A binder for this site faces a mixed chemical problem: it must cover exposed aliphatic and aromatic side chains, spread over loops and helix, while accommodating the charged groups among them. The target is a pentapeptide repeat-containing protein from an unclassified Gemella, possibly a single domain of it, and the binder is a helical miniprotein of 94 residues. Nothing here is assayed; all structures and effects on binding are model predictions.

Target sequence: MSQTELNEMIEKHRLWLNNEVGGVRLNLSGAYLSDADLRYANLSDANLSDANLRYANLRNADLNYANLRYVKAIAFIEYMAKDYDEKH

Starting binder: SKEIEKELEEINELIDKLIKKSKDVPGKLALASIQTQTHELVKSDLPKKEKEKIFKEFEEAMKKIVDKLFDEETKKKIDKIFKKARKLIKKLPN

The two are predicted to dock like this:
């Protein structure tokens, strides 16, 4: 999936969260999102089960109530651990 | 087996509850990675000894991250989950 397509789905999700016309709940189950730019994305209540989030940028994203079962995020977690240590 | 699948789901449900309570992305993804690693090892066709080694190395790495991300109460719950996952992996067929 392209970043442009992802951005369009996120915008429809924002509409859905606000009960606006054209809103569609974000379903990215099994999606290949490696290297995706998700900074500041409101992904609350999204379905991300089985998604590949390796190397995705999720800084300042909102993942509250998102379905995160079986996401592939190990590379992201290792990166965050190194970043955390360098700040202290 | 049906016992293995039931125990895996119990671990997943415990982690889902912690993910719901977690307030930040690093915490949620750390918890989800425990679900992913456990599920992948249970479903893989690797030898059981290799699964145990991989999980032990994963647990050691994750404890460093967990110590930084979570309070003592949550860390105790995560330690209990690690123990459940280790026991589950030891029950797997060779």
């Amino acid at each position: 999936m392209s970043q442009t397509e992802l951005n369009e789905m996120i915008e429809k999700h924002r509409l859905w969260l606000n009960n606006e016309v054209g809103g569609v709940r974000l379903n990215l189950s099994g999606a290949y999102l490696s290297d995706a730019d998700l900074r500041y994305a409101n992904l609350s209540d999204a379905n991300l089960s089985d998604a590949n989030l390796r190397y995705a940028n999720l800084r300042n994203a909102d993942l509250n109530y998102a379905n995160l079962r079986y996401v592939k995020a190990i590379a992201f977690i290792e990166y965050m651990a190194k970043d955390y240590d360098e700040k202290h | 087996s049906k016992e293995i699948e039931k125990e895996l789901e119990e671990i997943n449900e415990l982690i889902d509850k912690l993910i719901k309570k977690s307030k930040d992305v690093p915490g949620k993804l750390a918890l989800a990675s425990i679900q992913t690693q456990t599920h992948e090892l249970v479903k893989s066709d690797l030898p059981k000894k290799e699964k145990e080694k991989i999980f032990k190395e994963f647990e050691e790495a994750m404890k460093k991250i967990v110590d930084k991300l979570f309070d003592e109460e949550t860390k105790k719950k995560i330690d209990k989950i690690f123990k459940k996952a280790r026991k589950l992996i030891k029950k797997l067929p060779n």

## Design 1: Q37R+I65V

Binder Q37, in helix 2, grazes target I74, while I65, in helix 3, rests against target I77 and A81. What Q37R+I65V does to predicted binding is strengthen it, and both replacements carry forward. R37 lies against I74, and V65 adds target M80 to its contacts, although binder V25 loses target F76. Better nonpolar contact is a plausible reason, but neither replacement can be credited alone.

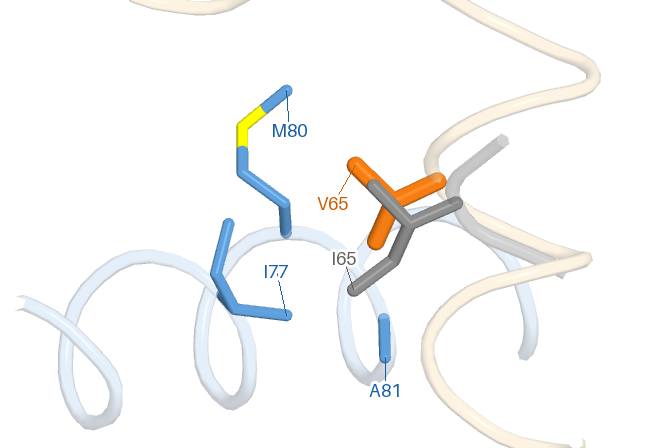
I65V beside target I77, M80 and A81, with the old side chain gray, the new one orange and target residues blue. Only one of the repeated predictions is pictured each time, with dashes for its possible hydrogen bonds; only those that persist from model to model count as bonds in the text.

## Design 2: D16V+K28Q

Binder D16, in helix 1, forms a salt bridge with target R69; K28, in helix 2, contacts target L63 and hydrogen-bonds to N64. Predicted affinity for D16V+K28Q: a steep decline from the running best. The model finds no reliable placement for the binder. Valine cannot keep the salt bridge, which may matter, but the two effects are inseparable.

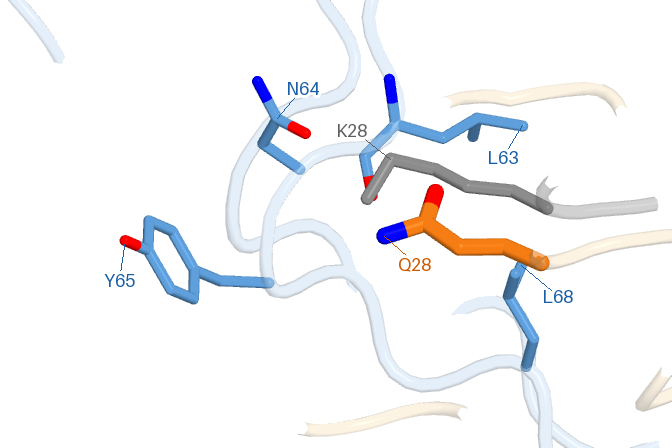
K28Q with target L63, N64, Y65 and L68.

## Design 3: N12M+L29W

Binder N12, in helix 1, touches target R69 and hydrogen-bonds to Y70; L29, in helix 2, sits against target A73 and F76. Note on N12M+L29W: modelled binding goes down sharply. The binding geometry becomes uncertain. Methionine may sacrifice the hydrogen bond, or tryptophan may be too bulky.

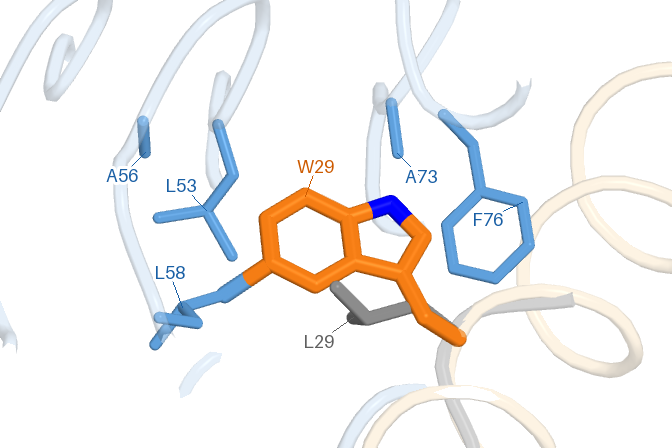
L29W with target L53, A56, L58, A73 and F76.

## Design 4: R37D

Binder R37 lies against target I74. When you put R37D into the binder, expected affinity falls a long way. No dependable complex emerges. Aspartate probably lacks the reach to cover I74 and puts a carboxylate beside a nonpolar surface.

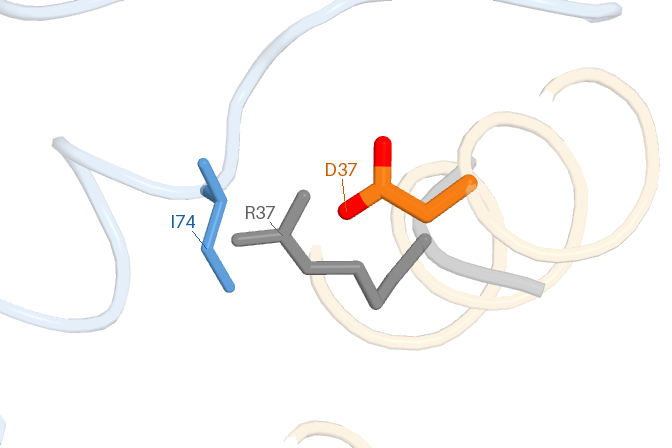
R37D next to target I74.

## Design 5: K68Y

Binder K68, in helix 3, only brushes target M80 and D83 in the running best. K68Y strengthens predicted binding and is kept. Y68 lies against target M80 and Y84 and hydrogen-bonds to D83, while binder L69 gains target M80 and binder K28 gains target L68. Tyrosine seems to suit this mixed patch, offering a ring for the nonpolar surface and a hydroxyl for the acid.

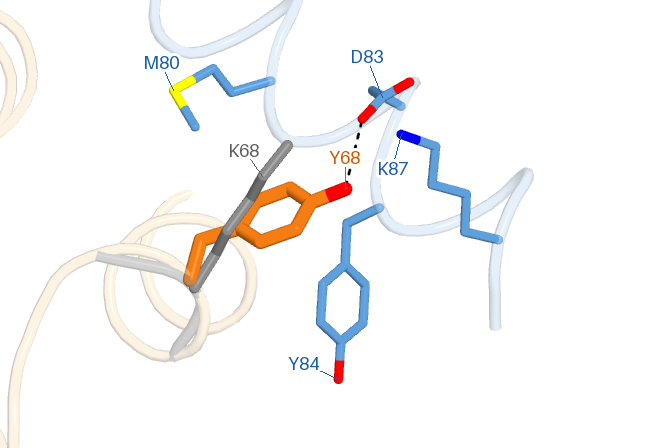
K68Y with target M80, D83, Y84 and K87.

## Design 6: E13D+I19T

In helix 1, binder E13 grazes target R69 and I19 grazes target L68. Computed affinity for E13D+I19T: a decline from the running best. Yet D13 forms a salt bridge with R69, T19 still grazes L68, and contacts appear elsewhere. These gains do not explain the result, though both new residues generally favor helices less than the old ones.

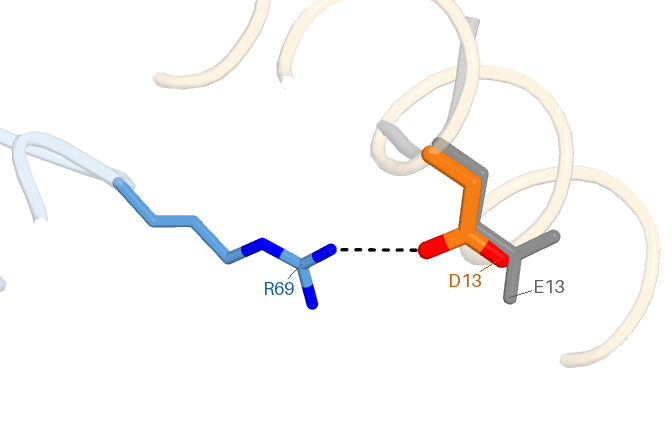
E13D near target R69.

## Design 7: K28M

Binder K28 rests on the target's loop residues L63 and L68. With K28M, modelled binding stays about put, and the running best stands. M28 keeps only L63; binder V25 gains target L58, while T36 loses its packing against target V71. A long side chain may matter more here than a positive charge.

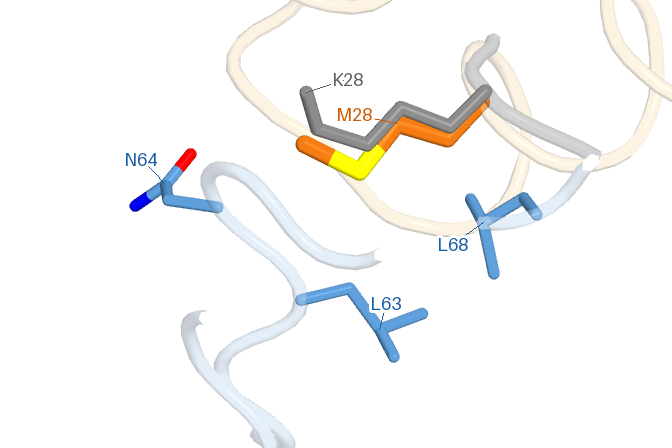
K28M with target L63, N64 and L68.

## Design 8: H39R

Binder H39, in helix 2, leans on target Y70. When you put H39R into the binder, predicted affinity roughly holds, so histidine stays. R39 keeps Y70 and adds a salt bridge to target D50. That ion pair may barely repay the cost of taking both charges out of water.

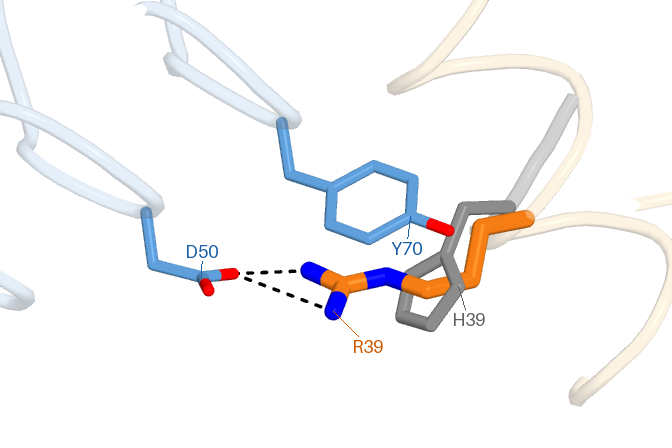
H39R with target D50 and Y70.

## Design 9: N12E+D67E

Binder N12 contacts target R69 and hydrogen-bonds to Y70, while D67, in helix 3, lightly touches target Y84. What N12E+D67E does to expected binding is weaken it. E12 keeps the hydrogen bond and gains a salt bridge to R69, but E67 has no lasting partner and binder Q35 loses Y70. Those losses may outweigh the added ion pair.

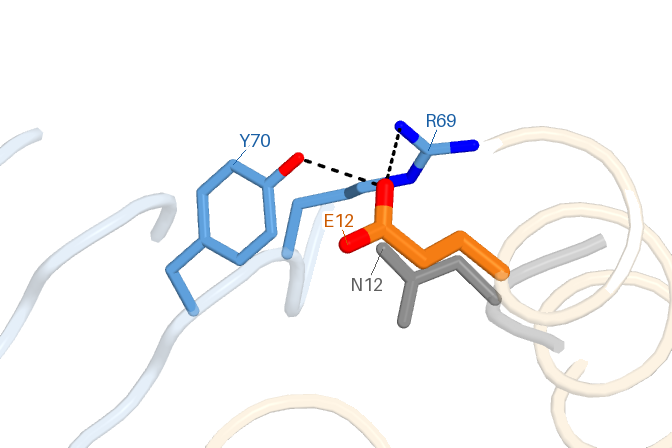
N12E with target R69 and Y70.

## Design 10: D16E

Binder D16 pairs its charge with target R69. Predicted affinity for D16E: an improvement over the running best, so it carries forward. E16 keeps the salt bridge, binder Q35 gains contact with R69, and binder D67 hydrogen-bonds to target Y84. The extra methylene may ease the bridge's geometry, and glutamate also suits a helix better.

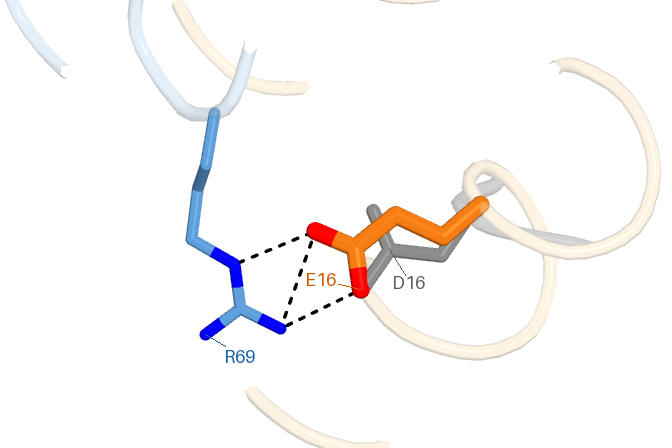
D16E beside target R69.

## Design 11: Q35E

Binder Q35, in helix 2, lies against target R69 and Y70. Note on Q35E: computed binding goes down heavily. E35 retains only Y70, and binder N12 loses its packing against that ring. Binder E9 and E16 already engage R69, so another acid may bring repulsion without finding a partner.

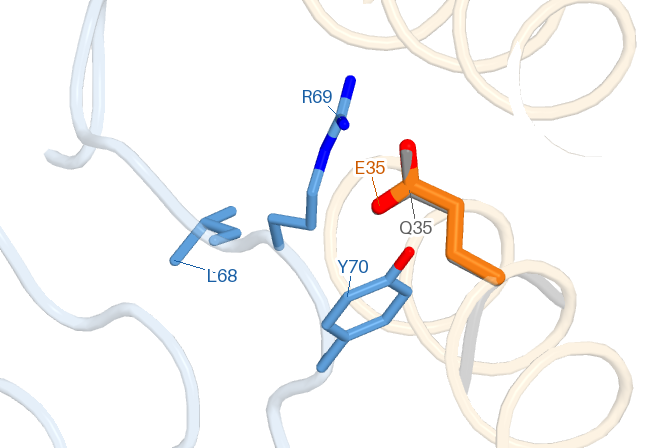
Q35E with target L68, R69 and Y70.

## Design 12: K64E

Binder K64, in helix 3, contacts target A81 and Y84 and forms a salt bridge with D85. When you put K64E into the binder, predicted affinity falls steeply. E64 makes no persistent contact, and the hydrogen bonds from binder D67 to target Y84 and binder Y68 to target D83 disappear. Repulsion from D85 probably unsettles this whole stretch.

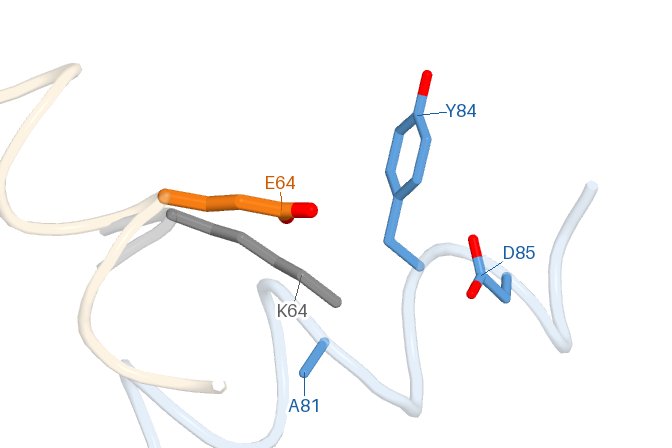
K64E with target A81, Y84 and D85.

## Design 13: Q35M+Y68K

Binder Q35 touches target R69 and Y70; binder Y68 covers target M80 and Y84 and hydrogen-bonds to D83. Q35M+Y68K weakens modelled binding. M35 keeps both contacts, whereas K68 merely skims M80, and binder K64 loses packing against target Y84 and D85. Removing the tyrosine is the likelier cause, consistent with design 5.

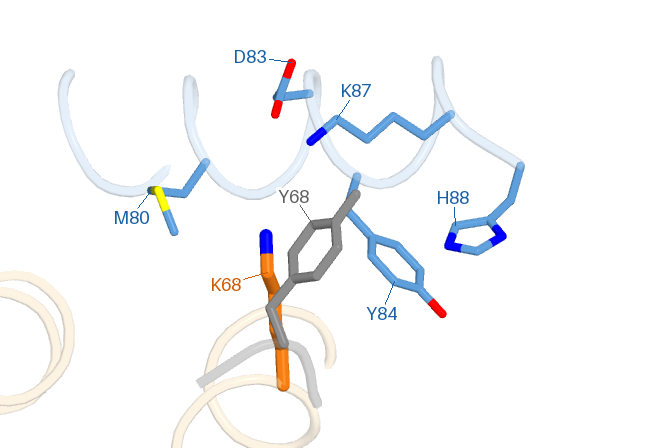
Y68K with target M80, D83, Y84, K87 and H88.

## Design 14: K28A

Binder K28 spans target L63 and L68. Expected affinity for K28A: a decline from the running best. A28 loses L63 and scarcely reaches L68, though binder V25 gains target A61. Since methionine is tolerated here, lost side-chain length is a likelier cause than lost charge.

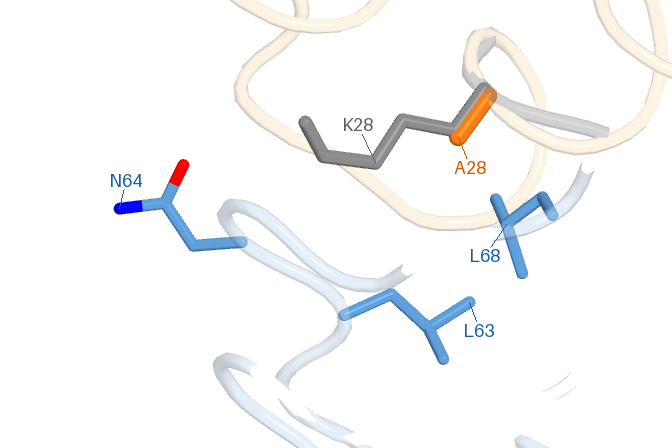
K28A with target L63, N64 and L68.

## Design 15: L8I+G27S

Binder L8, in helix 1, grazes target Y70, and G27, in helix 2, has no regular partner on the target. Note on L8I+G27S: predicted binding goes up, and both are kept. Contacts are essentially unchanged and do not explain the gain. An effect within the binder, such as a steadier helix without glycine, is possible.

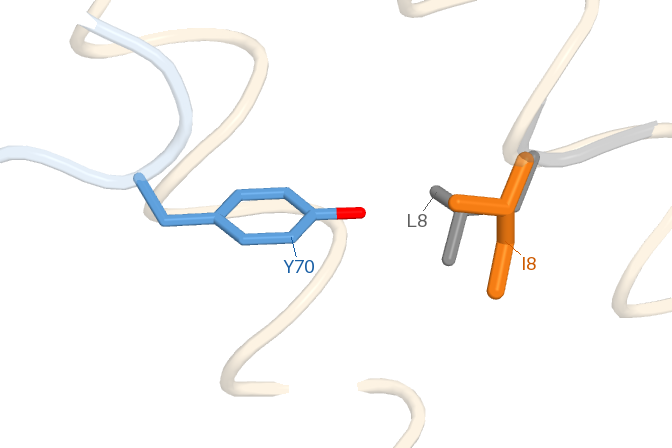
L8I near target Y70.

## Design 16: V65L+Y68M

Binder V65 contacts target I77, M80 and A81; binder Y68 covers target M80 and Y84 and hydrogen-bonds to D83. When you put V65L+Y68M into the binder, computed affinity falls. L65 retains only I77 and M68 only Y84, while binder D67 loses target Y84 and binder L69 loses target M80. Helix 3 apparently fits less closely, though either replacement could be responsible.

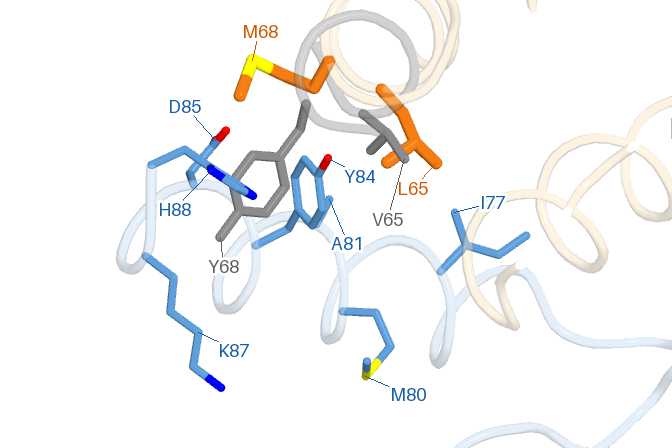
V65L+Y68M with target I77, M80, A81, Y84 and D85.

## What the target favors

The best overall is design 15, which carries L8I, D16E, G27S, Q37R, I65V and K68Y. Its predicted binding is far better than the start's, and its interface is modelled with confidence.

Final binder: SKEIEKEIEEINELIEKLIKKSKDVPSKLALASIQTRTHELVKSDLPKKEKEKIFKEFEEAMKKVVDYLFDEETKKKIDKIFKKARKLIKKLPN

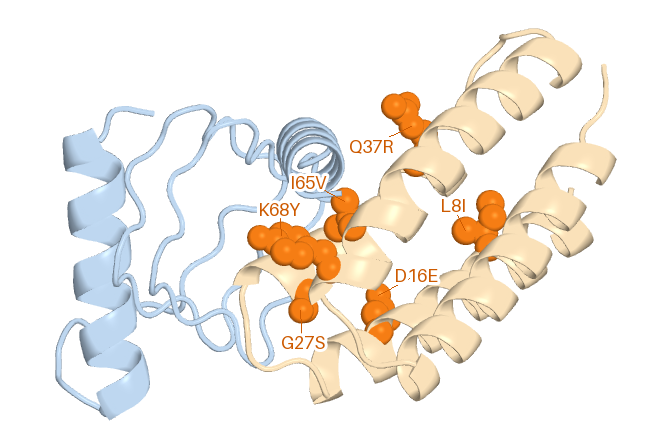
The final complex, with the target pale blue, the binder pale orange and side chains that differ from the start as orange spheres.

At target R69 and Y70, the predictions favor binder acids at 9 and 16, with glutamate preferred to aspartate at 16, alongside neutral N12, Q35 and T36, the last hydrogen-bonding to the backbone of target V71. They favor long side chains at binder 28, lysine or methionine over target L63, and at 37, where arginine covers target I74. Binder L29 stays against target A73 and F76.

Along the target's helical stretch from I77 to D85, the favored set is a compact valine at binder 65, tyrosine at 68 for packing and hydrogen bonding, and lysine at 64 opposite D85. The evidence for valine comes only from paired replacements.

The predictions argue most strongly against acids at binder 35, 37 and 64, and also against alanine at 28 or giving up Y68. An extra salt bridge is not enough in itself: the designs that add one at binder 12, 13 or 39 bring no predicted gain.